User: The target is a carbohydrate binding domain protein from Vibrio.

Target sequence: MNIINPVFNQPQNGIDDIIGLSEKLTALSDKDKQLVMDILSLKNSDQTLAEKTQALTAKDAALESMIADLASFSQLLCVKNILINPNFQEKQRNFNGQWSTLETGQYGYDCWCKTENGIAQMVESGQYKPDTIYTLSGENITTGQLTSPSSGHWRIDVPSDARKVVLNEGERPLPYQEPDRALNRFRCWERYYDVGSKVNATLTEVGGMRWAYIEITLPVQMRTKPTAGYNSYKDFNPAPNIGTWSSGKRVYITGRATARGADPSVTGLRFDAEIPLA

Starting minibinder: MKKDIDPDKYLSSELVELGDDHIILEIYIRKDGTPFVVFYSEEEGEILLQAEYEALNLNMPEDLDEKEKKSAEIIKKAVEKTLKEYEEKLKKQ

Here is the predicted structure of the unmutated complex.
Amino acid sequence: MNIINPVFNQPQNGIDDIIGLSEKLTALSDKDKQLVMDILSLKNSDQTLAEKTQALTAKDAALESMIADLASFSQLLCVKNILINPNFQEKQRNFNGQWSTLETGQYGYDCWCKTENGIAQMVESGQYKPDTIYTLSGENITTGQLTSPSSGHWRIDVPSDARKVVLNEGERPLPYQEPDRALNRFRCWERYYDVGSKVNATLTEVGGMRWAYIEITLPVQMRTKPTAGYNSYKDFNPAPNIGTWSSGKRVYITGRATARGADPSVTGLRFDAEIPLA
Amino acid sequence: MKKDIDPDKYLSSELVELGDDHIILEIYIRKDGTPFVVFYSEEEGEILLQAEYEALNLNMPEDLDEKEKKSAEIIKKAVEKTLKEYEEKLKKQ
């Protein structure tokens, strides 16, 4: 029987199920397309984030390098140049820079003396940290490291054409800074003081003897008891004697006046406490 | 006043008559062993002279009269006596 069975041909019951299934399949397909678009958008966002992350990592590395540089530089803020008169501002001896006119061990500029091969400053014991690395630098100086001695005065040799000399603690050169003129002068006075002009004596009489004396408080306490000298004297007989206090801050000159009403004086009075070249 | 004196060690004081003057002679020694002398007037309450002993030049009497020579001898004797006593003390230590 070629009976197209109406029951067998009820595609309308099946059609409604097929239409509902087709609508579900279309909705799933549209959802799949949206998911693909969302995945592609997320992949683009991931790539953008990866690029930003790489750029931020590079920037962080650069910032870390800059912080390390600043930390290294900041260590120099806690150190100082331990040299005195490092650019030859003080020249109480009226030195003109011609080191050839001096002999080895003679001082030219304040705190600087001639050596066989150049010039030197003697750094006083206690003015440096013992057994410690220092950096020597300056104009016409090859930057280098020195180790301080365990004790005693420390000799620092430089070429005679050196300028702006720096000796600082550590392994890095401190940039040169010109010292304050007044402070540099006071530090130089601790080692050498030229009174400059004539100094008049006070007359006194004790036991019928006519004494003449000069008492001076130095502008600073010298590093040690100085050696005193003068160029000339007037109205002392014999020549006046020069004494200094053991503290190195006061000095006096004593002698006998030549007569009643004399005007005893000393000219070119100077006090030397420079450290002998070792 | 002697507050302006900077010697390290006091050794002695002695009232001495120097000519017509009555002077307290104070003798000190410095860290470097240098003798130091102070002429103090108690009447005036002040130091008249202070110096290292050798700065007084007491051994060059050419320009001194007899009164000055007497004064110089008194000072020398006082200082030398004090220094001898000090040296003897050091030897017994």

Advisor: All structures and binding effects discussed here are computed predictions, not measurements.

User: The first round makes T34W, L58P, E68M and S71L. Binder T34 grazes target K225, L58 rests on W211, E68 lies against G208 and M209, and S71 hydrogen-bonds to the G207 backbone. Is this a gain, a loss or neutral for binding?

Advisor: A large predicted loss, so the starting design remains the parent sequence. No reliable pose emerges, leaving no contacts to explain the result.

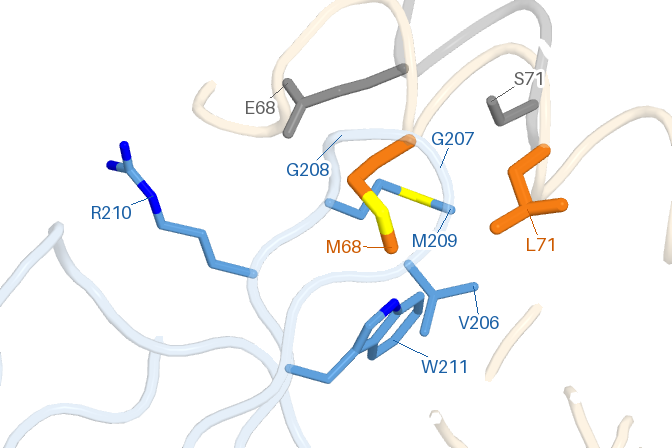
E68M and S71L are overlaid on the earlier pose near target V206 to W211, with old side chains gray, new ones orange and target residues blue. In every panel, a dashed line is a polar contact in that particular model; the text follows the consensus of the predictions, so the two can differ.

User: Next come R30K, A55F, M60N and L64F. Binder R30 touches target W245 and bonds to the T244 backbone near K225. In the binder's loops, A55 grazes N241, T254 and G255, M60 meets P238, and L64 meets R256. Could these changes cost some grip?

Advisor: No, the predicted grip tightens, and this becomes the parent sequence. F55 covers target N241, I242 and G243, and F64 reaches M209 as well as R256. K30 keeps only its proximity to K225, and N60 skims R256. The added aromatic packing may outweigh the lost contacts, but no change is isolated.

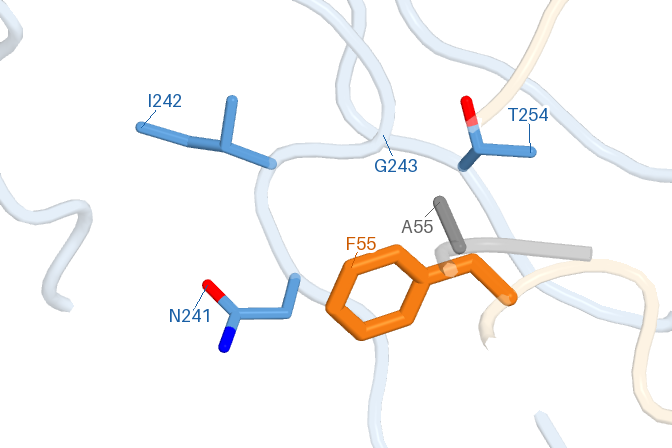
A55F is shown with target N241, I242, G243 and T254.

User: Binder E52, on strand 4, forms a salt bridge with target K225. In what direction, if any, would E52D move binding?

Advisor: Upward, by prediction, and D52 joins the parent sequence. The pose shifts, and D52 trades the bridge for packing and a hydrogen bond with target Y252. Binder K30 gains hydrogen bonds to Y252 and the T244 backbone, as does D8 to S246. The shorter acid probably lets these polar groups fit together better.

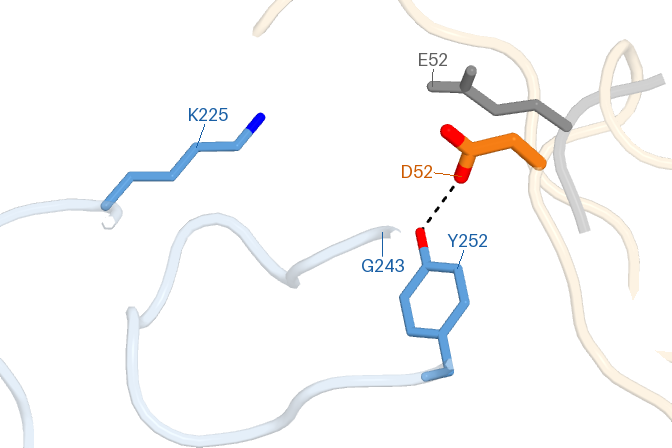
E52D is shown with target K225, G243 and Y252.

User: Binder F36 lies against target W245 and Y252, L48 touches V206 and bonds through its backbone to T204, and A51 meets T254. How would you label F36Y, L48I and A51G together?

Advisor: A predicted loss. I48 keeps V206 but loses the T204 bond, Y36 and G51 make no lasting contact, and the pose shifts. Thinner packing along the binder's strands is a plausible cause.

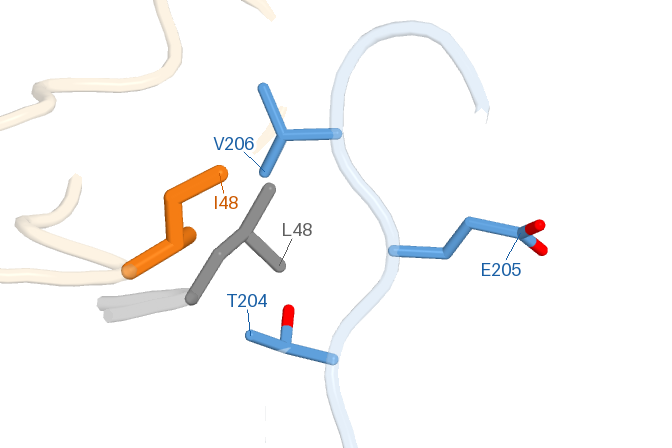
L48I is shown with target T204, E205 and V206.

User: Could K31R, F36Y and L48A loosen the grip? Binder K31 rests on target S246, with F36 and L48 placed as before.

Advisor: Yes, the modelled grip loosens. R31 leaves target S246, Y36 holds W245 but not Y252, and A48 keeps the backbone bond while losing V206. Alanine seems too short to reach, though any of these changes could contribute.

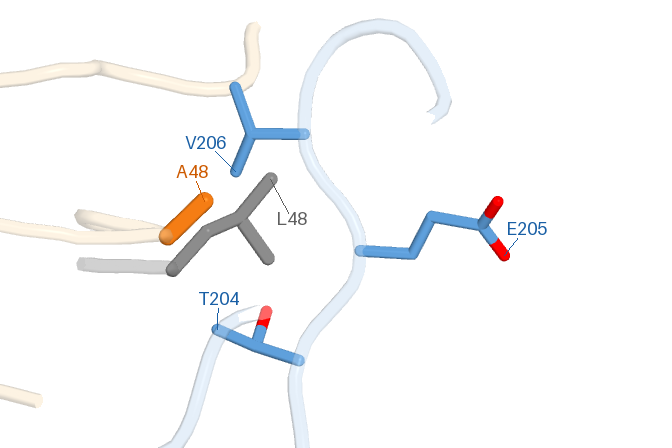
L48A is shown with target T204, E205 and V206.

User: Which way would D4V, F36M, L49I and S71T move binding? Binder D4 skims target R250, F36 meets W245 and Y252, L49 nestles among V206, W211 and Y213, and S71 bonds to G207.

Advisor: Downward, in the prediction. In a shifted pose, V4 has no stable partner, M36 only brushes target Y252, and I49 retains just W211. T71 keeps its bond and adds M209, so reduced packing at 36 and 49 looks the likelier cause.

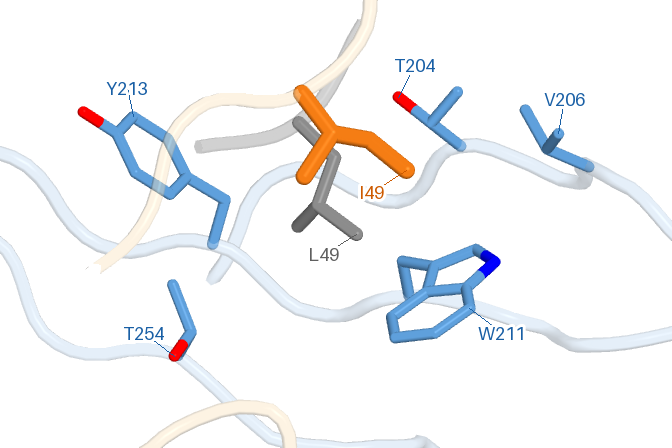
L49I is shown with target T204, V206, W211, Y213 and T254.

User: On the binder's helix, E68 touches target G208 and M209 and forms a salt bridge with R256. Is E68R a gain, a loss or neutral?

Advisor: A computed loss. R68 keeps the packing and adds a hydrogen bond to the target's G208 backbone, but gives up the bridge and sits near R210. A positive charge probably suits this arginine-flanked patch poorly.

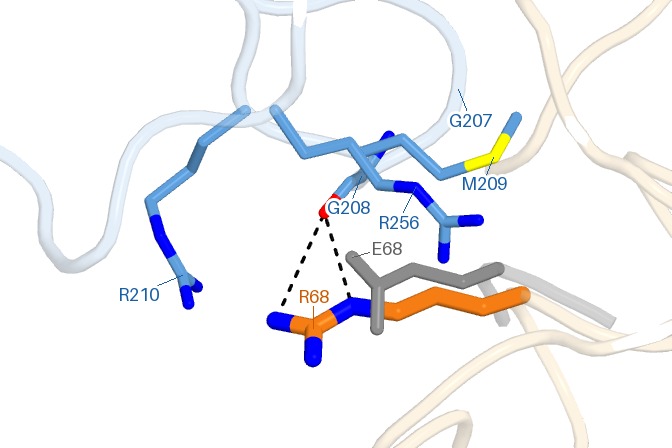
E68R is shown with target G207 to R210 and R256.

User: Binder D32 pairs with target K225, F39 touches V206, L49 meets V206, W211 and Y213, and I75 grazes M209. Could D32N, F39M, L49F and I75Q weaken the hold?

Advisor: Yes, the hold is predicted to weaken. M39 adds target W211, F49 swaps V206 for T254, and Q75 brushes M209 and W211. However, N32 loses the salt bridge, and the shifted pose lacks the hydrogen bonds of binder D8 and K30. The new packing apparently cannot replace those polar links.

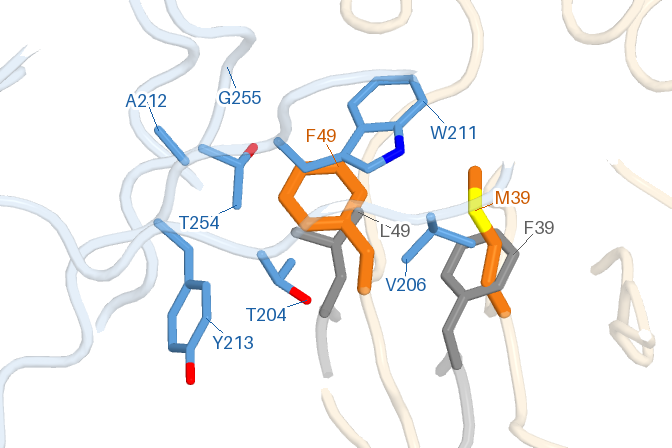
L49F and F39M are shown with target V206, W211, Y213 and T254.

User: Where would P7L, F55T, N57E and K67E take binding? Binder P7 has no regular partner, F55 covers target N241 to G243 and Y252, N57 skims P238, and K67 skims G207 and G208.

Advisor: Sharply downward, as modelled, with no dependable pose. Removing the F55 ring may matter, but there are no contacts to confirm it.

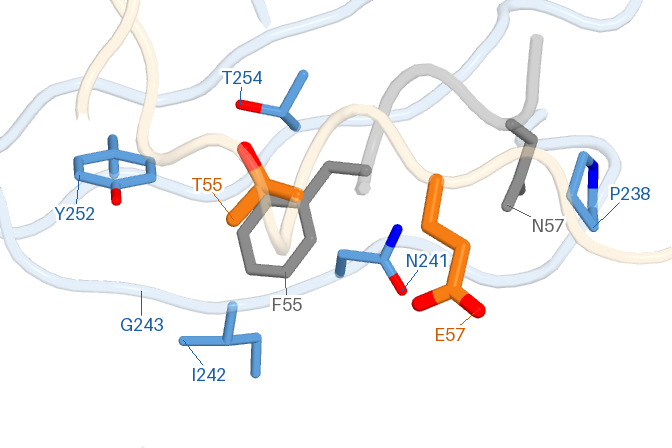
F55T and N57E are shown with target P238, N241 to G243, Y252 and T254.

User: Binder S71 sits against target G207, hydrogen-bonded to its backbone. What label does S71L alone earn?

Advisor: A large predicted loss. L71 touches target G207 and M209 but cannot make the bond, while binder E68 loses G208 and D8 loses its S246 bond. This spot seems to need a small hydroxyl side chain, which may also help explain the first round.

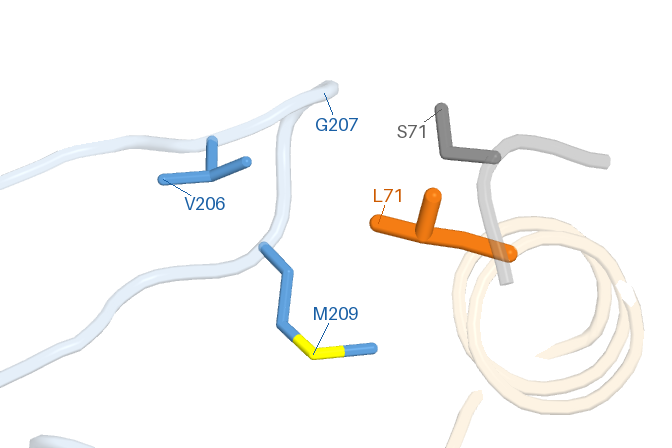
S71L is shown with target V206, G207 and M209.

User: Could I5N, D8E, L48P and E68D cost grip? Binder I5 has no lasting contact, D8 bonds to target S246, L48 meets T204 and V206, and E68 meets G208, M209 and R256.

Advisor: Yes, the expected grip loosens, and the pose is different. D68 keeps target M209 and the R256 bridge and bonds to the R210 backbone, but N5, E8 and P48 have no stable partners. Proline lacks a backbone NH and may disrupt strand 4, although its share is unresolved.

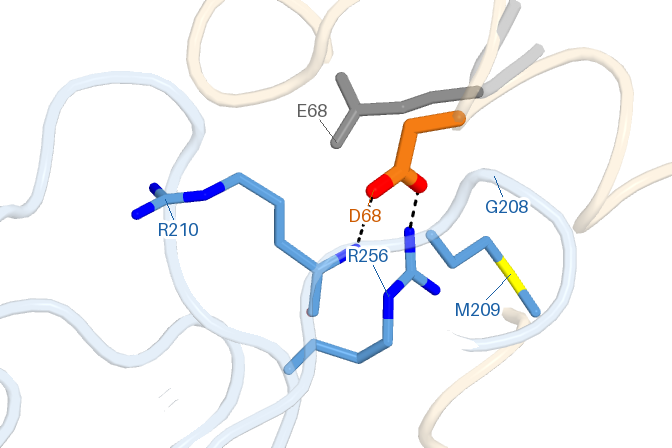
E68D is shown with target G208, M209, R210 and R256, the old binder overlaid on the new pose.

User: In what direction would P7L, F55T, D63E and K67E move binding? Binder D63 grazes target R256, P7 has no partner, F55 covers N241 to G243 and Y252, and K67 skims G207 and G208.

Advisor: Downward, by prediction. T55 keeps target N241 and bonds to T254, but loses the ring's broader coverage, a likely cost. L7 stays free, and E63 and E67 make only glancing contact. The related variant with N57E instead of D63E fares worse, hinting that N57E does further harm.

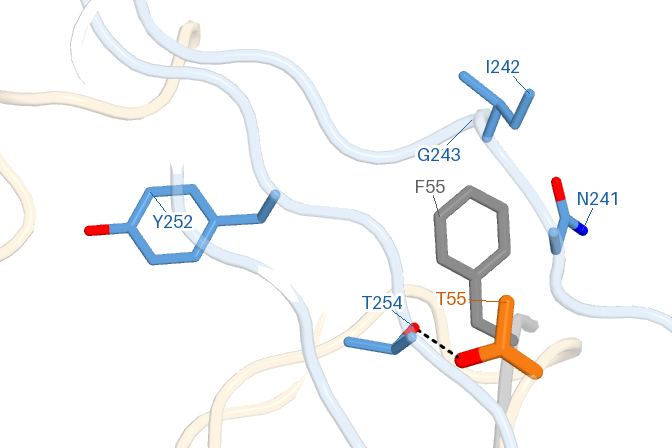
F55T is shown with target N241 to G243, Y252 and T254.

User: Binder F36 meets target W245 and Y252, L48 meets T204 and V206, A51 touches T254, and E68 pairs with R256. Do F36M, L48Y, A51H and E68W give a gain, a loss or neither?

Advisor: A large computed loss, without a trustworthy pose. Crowding by bulkier side chains and removal of the salt bridge are possible causes, but remain guesses.

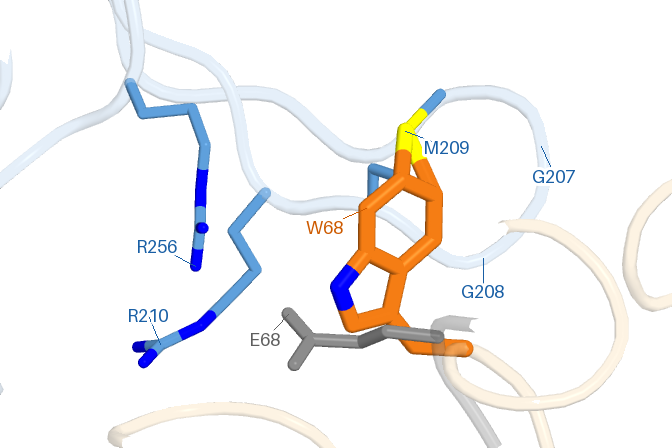
E68W is shown with target G207 to R210 and R256.

User: Binder P7 in a loop, Y28 on strand 2 and S41 on strand 3 all lack steady contact with the target. Could P7G, Y28W and S41D cost grip?

Advisor: No, the predicted grip tightens, making this the parent sequence. W28 rests on target W245, while G7 and D41 remain unengaged. Binder D6 gains S247, I23 gains V206, and K31 trades packing for a backbone bond to S246. The larger ring plausibly helps, though it is not tested alone.

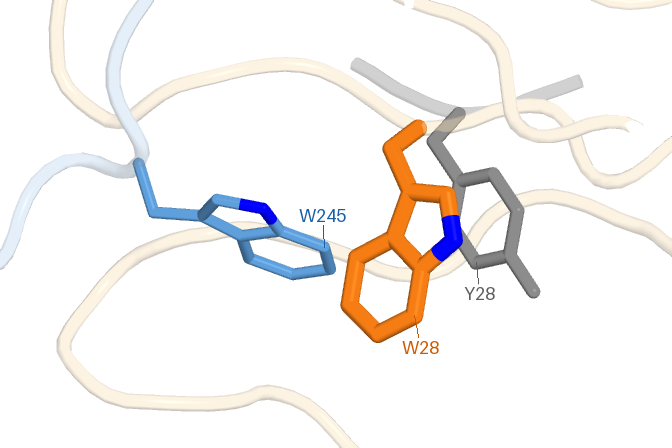
Y28W is shown with target W245.

User: Which design comes out best overall?

Advisor: That latest one, predicted to bind far better than the start. It carries P7G, Y28W, R30K, S41D, E52D, A55F, M60N and L64F.

Final sequence: MKKDIDGDKYLSSELVELGDDHIILEIWIKKDGTPFVVFYDEEEGEILLQADYEFLNLNNPEDFDEKEKKSAEIIKKAVEKTLKEYEEKLKKQ

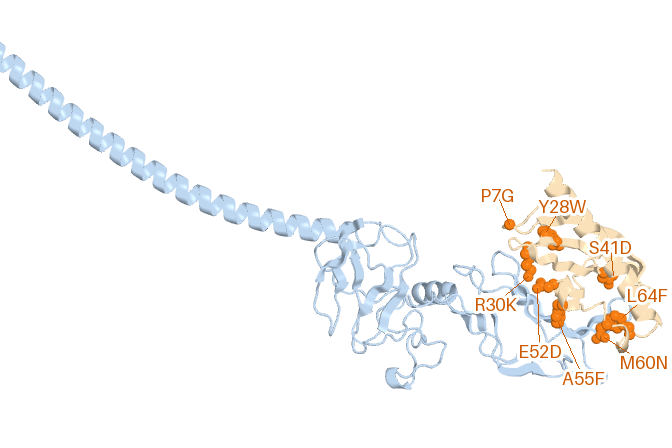
The final complex shows the target in pale blue and the binder in pale orange, with side chains that differ from the start as orange spheres.

User: What does this target want from a binder?

Advisor: The predictions favor nonpolar cover for the target's strands around V206, W211, Y213 and T254, supplied by binder I23, F39, L48, L49, A51 and L56. Nearby they favor aromatics: binder W28 and F36 on target W245, F55 on N241, and F64 on M209.

They also favor closely fitted polar groups. Single changes support a short acid at binder 52 for target Y252, serine at 71 for the G207 backbone, and glutamate over arginine at 68, beside R256. Binder D8, K30 and D32 add links to target S246, T244 and K225 respectively. Binder Q50, never varied, hydrogen-bonds to Y213, E215, W245 and T254.

The predictions argue most directly against leucine at binder 71 and a positive charge at 68. With less certainty, because those changes come in groups, they also disfavor replacing F36, L48, L49 or F55, or neutralizing D32.